# Substitutions in a minibinder against a Chloroflexota SRPBCC family protein

The starting design is a 65-residue minibinder whose three helices lie against a largely hydrophobic surface of its target, an SRPBCC family protein from Chloroflexota. All structures and effects on binding described here are computed predictions, not laboratory measurements.

Target sequence: MQREQSLRVELEITIDRPVDVVLDFITDISKFTQWAENAVEAVQTSEGPVGVGTTCRIVNRAMGKSLEHEFEVTEFDPGKRYTVRSTSGPFPMMMTYNVEEVGHGAKLHTVTEAAPGGIMALAAPLMNVKIKKQLESDHKNLKRLLESGQEG

Starting design: PELTEEERFLREAVDIFEEQLRRKADRGEPPSPEDFEDFRLFLAMHVDDEEAAERAFRVVRRRYA

Backbone model:
């Protein structure tokens, strides 16, 4: 069956750190700019500890502009699963992070789904290439940071 | 001459955008300001060379202005 309007990128990496360390770092919104190359600002906008309903704002810089995105946590199972969905931004996105214990470390499985709408709806294959490359680079940064000893 | 990966991306993005505009025209729907803003935002999200993206956008916009 052909995917008509959405893209889906799956990545899997292993990180030589415990699952709770990996997921705790990923869910700390304030750390996002340390591993996501294009993010220049990331803040939790809701109050309280991360959980379902937590909101955040992320700012990327491109073409001399600040591109603002908002996300909401829609699934949260500590040490296992974390899903965010865009609530504002250029197109709908949803990202799911799953961690599993493997030996003394963690296997991180990331699923990113996006639906380019409007005039660029047919660009899903083109977006897939760019999003996958960016996510691969971001995941390498994440692995490096966590395995080198988290800075904060 | 060989195209860089980004130049190839830009050509493909333009081709897709123009195909979508063509499909709208076939349905009797003229291009809208939102169409061009969506395209511009798409380029901003995925193209590192800001000057090349802006140039591609302006060329396409002039074609359909």

Binder helix 1 runs along a helical stretch of the target, placing F9, I16 and F17 against target I119, M120, L122, A123 and L126, while binder E5 forms a salt bridge with target K133. Helix 2 rests F42 on the same stretch, and L41 and M45 on target P90. From helix 3, E50 and A53 reach the target's loop residue M63.

Trial 1. R40F, in helix 2, ranks worse than the starting design, which is kept. Binder R40 has no steady contact with the target, and the F40 variant cannot be placed reliably, so the contacts do not explain the drop.

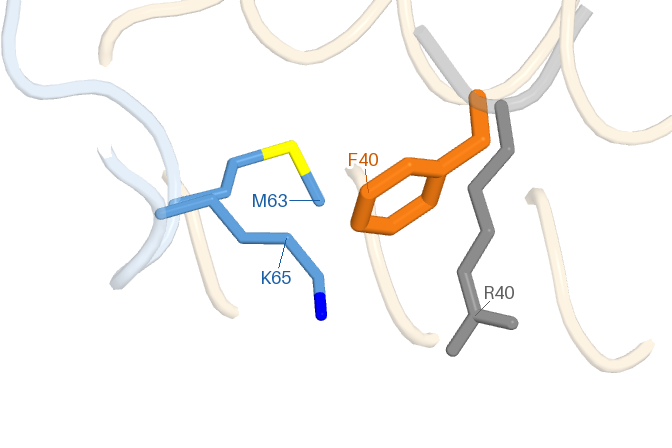
R40F near target M63 and K65, with the old side chain in gray, the new one in orange and target residues in blue. Dashes in these pictures mark polar contacts in a single prediction; the text follows the consensus of the predictions, so the two can differ.

Trial 2. L41T leaves the ranking about the same and is not adopted. Both leucine and threonine lie against target P90, which suggests that this contact tolerates a smaller, more polar side chain.

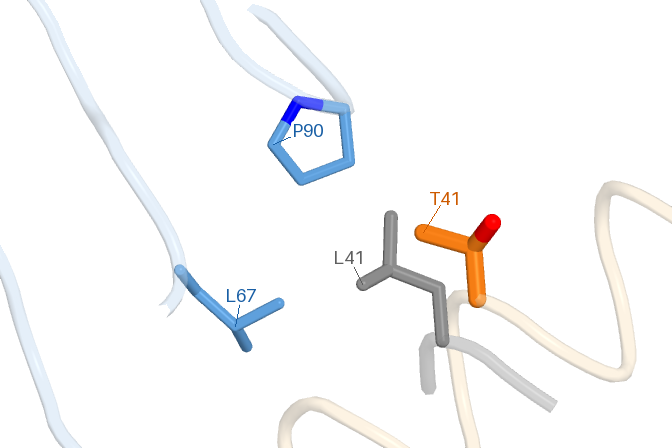
L41T beside target L67 and P90.

Trial 3. With D35E and E50S together, the design ranks lower, and neither is kept. Beforehand, binder D35 touches target I119 and binder E50 touches target M63. One side chain grows while the other shrinks and loses its charge, but without a dependable model of the new complex, neither can be singled out.

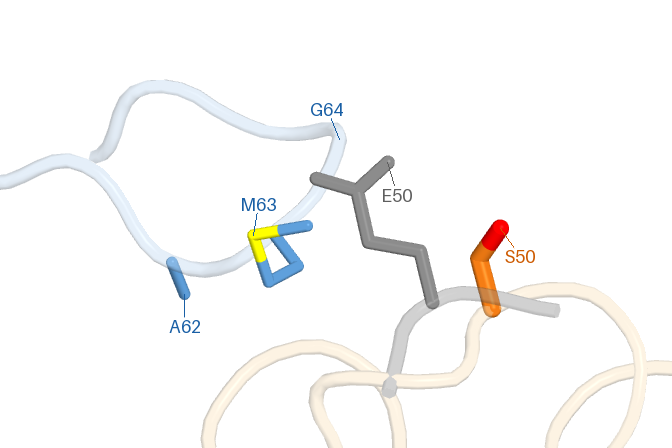
E50S with target A62, M63 and G64.

Trial 4. H46F with E54M ranks better, giving a new best design so far. Binder H46 offers only a backbone hydrogen bond to target K130. F46 keeps that bond and settles among target F91, M127, K130 and I131, mostly nonpolar surroundings that plausibly suit phenylalanine more than histidine. Binder M54 reaches target M63, where E54 has no lasting partner, and binder E6 gains a salt bridge to target K130. Both substitutions add hydrophobic contact, so either or both may be responsible.

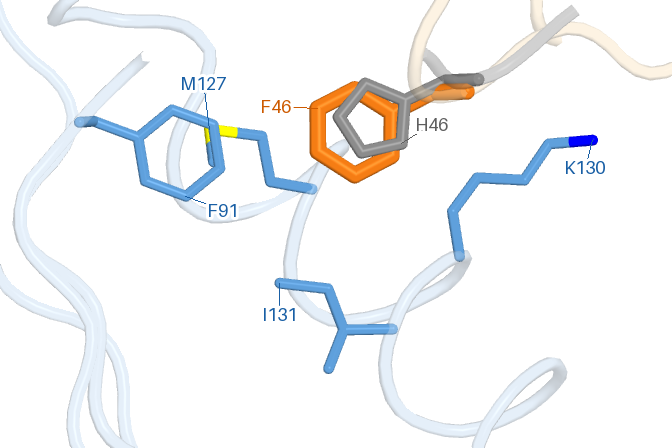
H46F among target F91, M127, K130 and I131.

Trial 5. R40F, now made alongside F46 and M54, ranks higher and is carried forward. Unlike the arginine, F40 lies against target M63 and K65, although binder F39 loses contact with target M120. An aromatic ring can pair well with methionine and the hydrocarbon stem of lysine. The contrast with trial 1 suggests that the substitutions from trial 4 seat the binder so that the ring can be used.

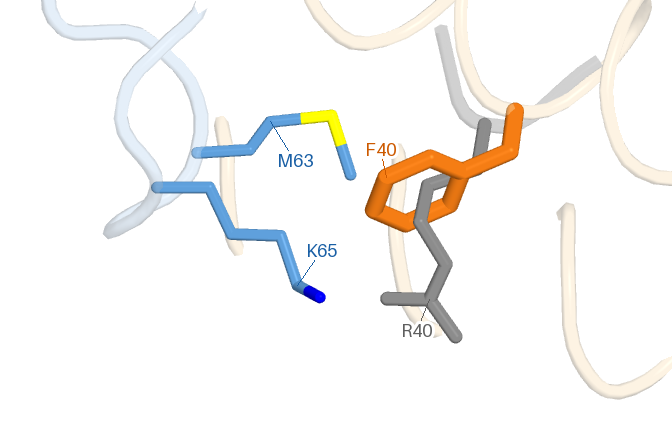
R40F beside target M63 and K65.

Trial 6. The helix 1 pair E12L and I16W ranks far worse and is discarded. In the best design so far, E12 touches target L126, and I16 fits against target L122, A123 and L126. The variant has no reliable placement. Tryptophan may be too bulky for this snug site, but the loss of the glutamate could also matter.

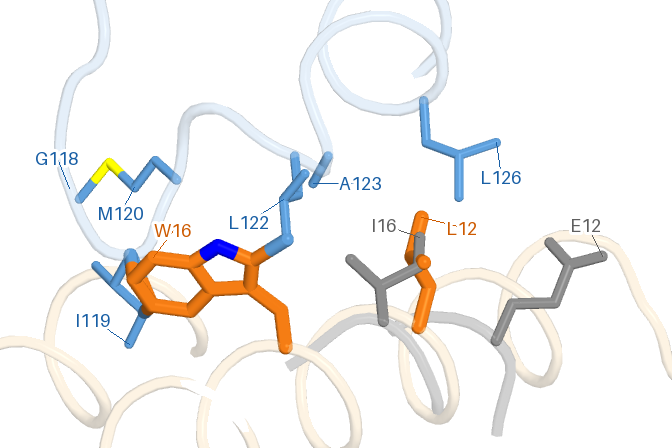
I16W and E12L with target G118, I119, M120, L122, A123 and L126.

Trial 7. Combining S32E with the reversal F40R ranks lower, so F40 stays. Binder loop position 32 makes no steady target contact in either form. R40 gives up the ring's packing on target M63 and K65 and brings a positive charge close to that lysine, the likelier cause of the drop. Binder F39 regains target M120, while binder F42 loses target L126.

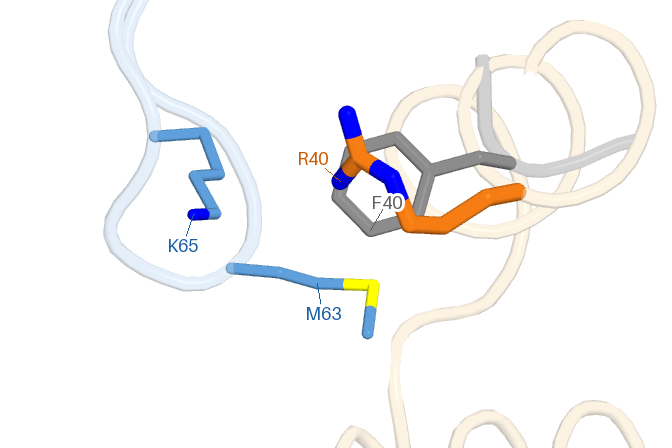
F40R near target M63 and K65.

Trial 8. Q20F paired with F40R ranks worse and is set aside. Binder Q20 lies on target I119 and L122, whereas F20 lies on G118 and I119. R40 only grazes target K65, and binder L41 and F42 lose target P90 and L126, respectively. Removal of F40 is shared with trial 7 and probably contributes, leaving the effect of Q20F uncertain.

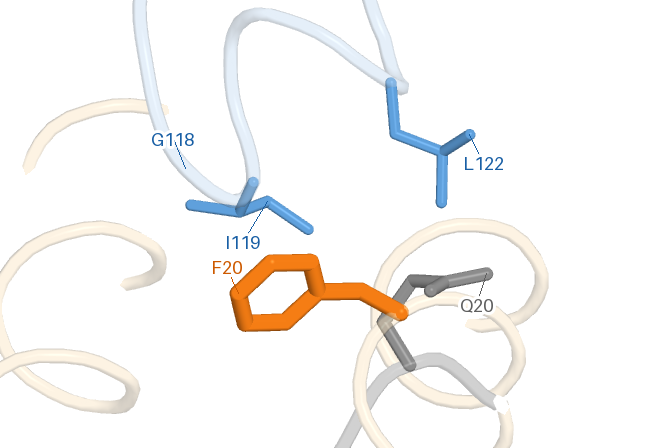
Q20F with target G118, I119 and L122.

Trial 9. Q20A and D35E together rank better, and both join the best design so far. A20 keeps the contact with target I119 but lets go of L122, and E35 touches I119 as D35 does. A small residue at 20 might let the helices settle more comfortably, but the contacts show no clear reason for the gain.

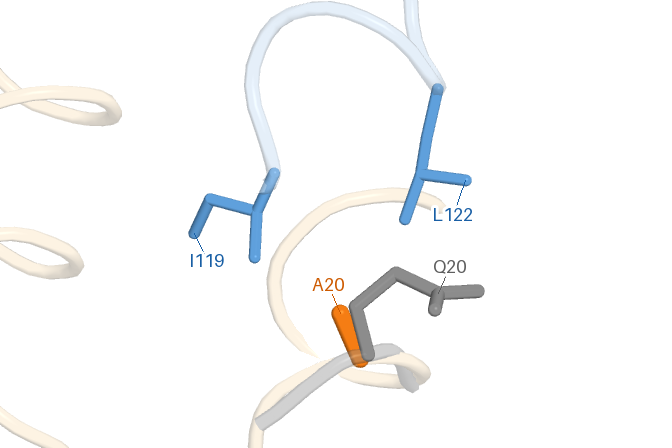
Q20A beside target I119 and L122.

Trial 10. The design with D38N and F46L ranks lower and is dropped. Binder position 38 touches target M120 either way. L46 retains target M127 and K130, including the backbone hydrogen bond, but no longer reaches I131. This suggests that leucine fills the site less fully than phenylalanine, though the charge lost at 38 may play a part.

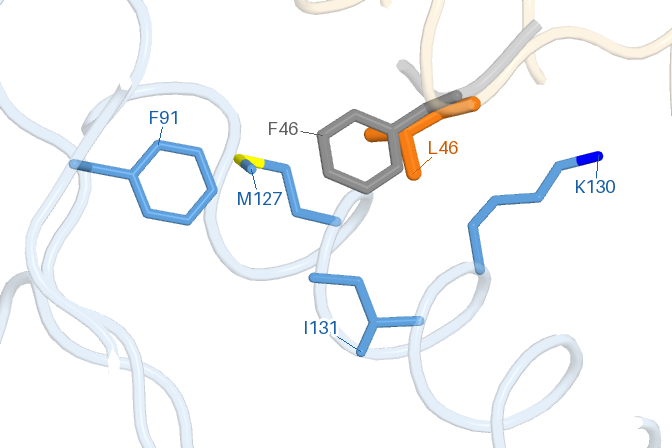
F46L among target F91, M127, K130 and I131.

Trial 11. F9I with F40V ranks worse, so both phenylalanines remain. I9 keeps target K130 but loses L126, and V40 keeps target K65 but loses M63. Binder F42 also leaves target M120, and binder F46 loses its backbone hydrogen bond. Each smaller, branched side chain seems too short to span both a lysine and its hydrophobic neighbor.

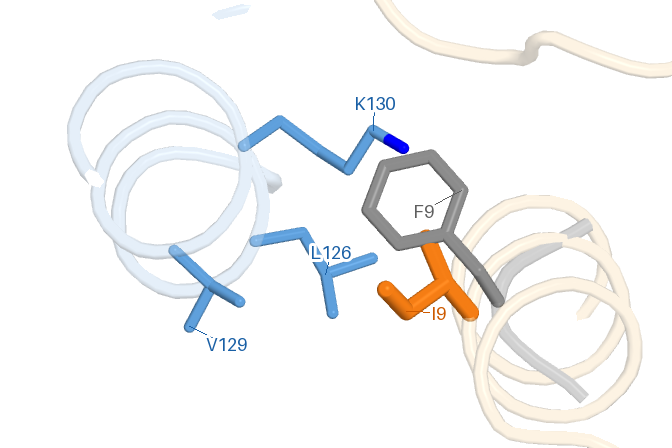
F9I with target L126, V129 and K130.

Trial 12. After E5I and E6F, the design ranks lower, and the pair is rejected. Binder E5 and E6 form salt bridges with target K133 and K130, respectively, while their replacements find no steady partner. This positively charged edge of the site appears to favor complementary charge over added hydrophobic surface.

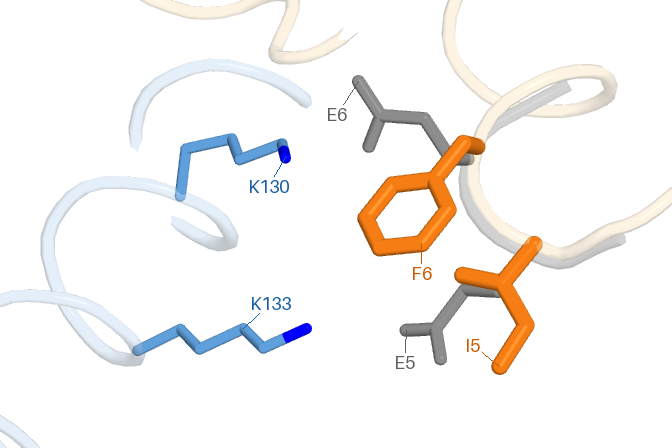
E6F and E5I near target K130 and K133.

Trial 13. D38A ranks about level with the best design so far and is not retained. Binder D38 touches target M120, whereas A38 touches I119, and binder M45 picks up M120. The contacts seem to be redistributed with little net effect.

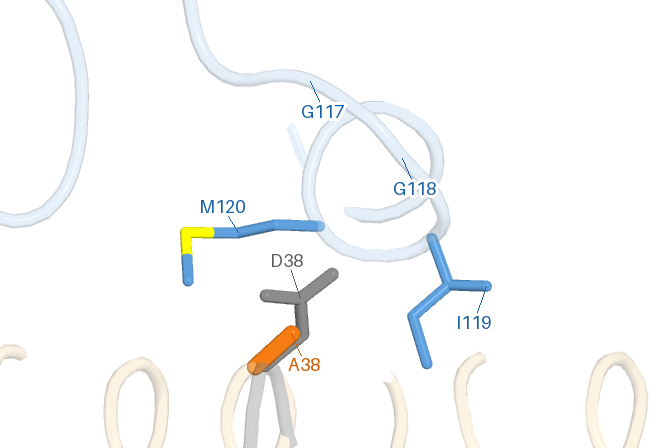
D38A with target G117, G118, I119 and M120.

Trial 14. L21F, D38A, L41T and D48E together rank higher, and all four are carried forward. F21 rests against target I119, which L21 only brushes. T41 contacts target P90 and M120 more fully than L41, while A38 draws back from M120. E48 preserves the salt bridge of D48 with target K130, and binder E50 gains target A62. D38A and L41T each change little alone in earlier designs, so the larger ring at 21 or a joint effect is plausible, but neither explanation is isolated.

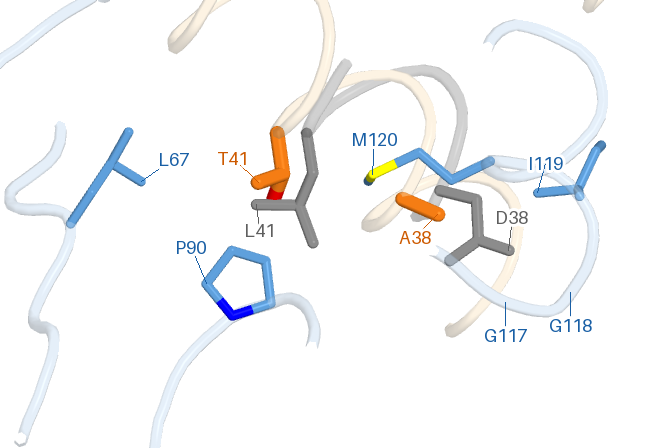
D38A and L41T with target L67, P90 and G117 through M120.

Trial 15. E5P makes no appreciable difference to the ranking, and E5 stays. Proline gives up the salt bridge with target K133 and makes no steady contact in its place. That bridge therefore looks dispensable, hinting that the drop in trial 12 owes more to position 6.

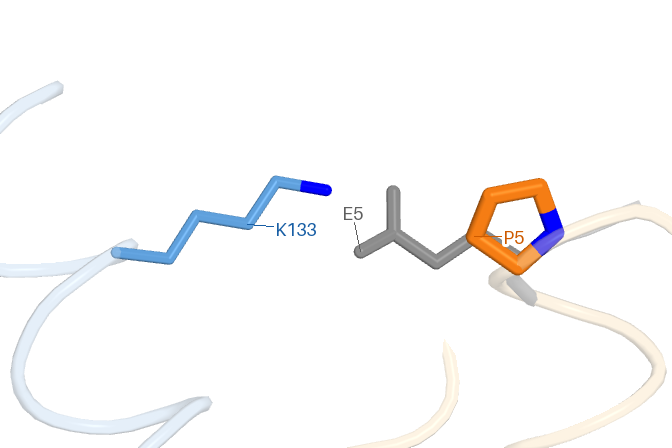
E5P near target K133.

Trial 16. F9R together with E37K ranks worse and is not kept. R9 still touches target K130 but trades L126 for V129, and K37 loses the salt bridge that E37 makes with target K65. Both add positive charge near target lysines, which may compound the lost contacts.

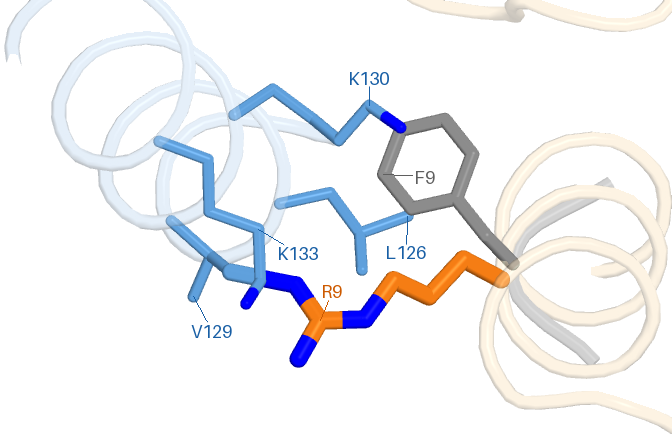
F9R with target L126, V129, K130 and K133.

The best design overall comes from trial 14. It carries Q20A, L21F, D35E, D38A, R40F, L41T, H46F, D48E and E54M, ranks far better than the starting design, and has a confidently predicted interface.

Final design: PELTEEERFLREAVDIFEEAFRRKADRGEPPSPEEFEAFFTFLAMFVEDEEAAMRAFRVVRRRYA

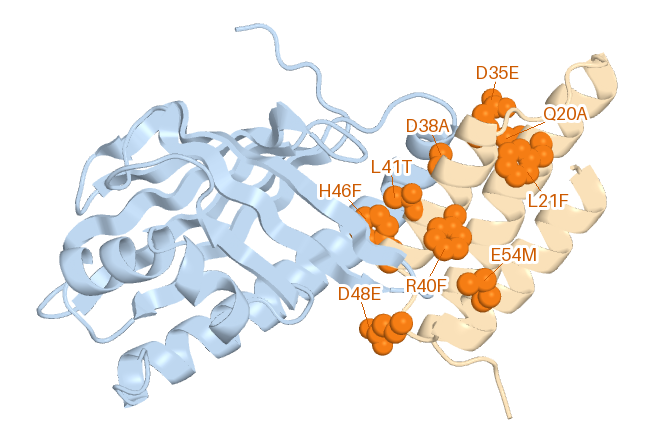
The final complex, with the target in pale blue, the binder in pale orange and side chains that differ from the start as orange spheres.

The predictions favor a binder that covers the target's helical stretch from I119 to I131 with well-fitted hydrophobic side chains: F9, I16, F17, F21, F42 and F46. A second patch, around target M63, takes binder F40, L43, A44, A53 and M54, with F40 helping only once F46 and M54 are present. Binder T41 and M45 cover target P90. Small residues are accommodated at binder positions 20, 38 and 41. At the rim, the predictions favor acidic residues at binder positions 6, 37 and 48, facing target K130 and K65.

The changes to avoid, judging mostly from paired substitutions, are smaller aliphatic residues in place of the rings at binder positions 9, 40 and 46, tryptophan at 16 combined with leucine at 12, hydrophobic replacements for both E5 and E6, and positive charge beside the target's lysines.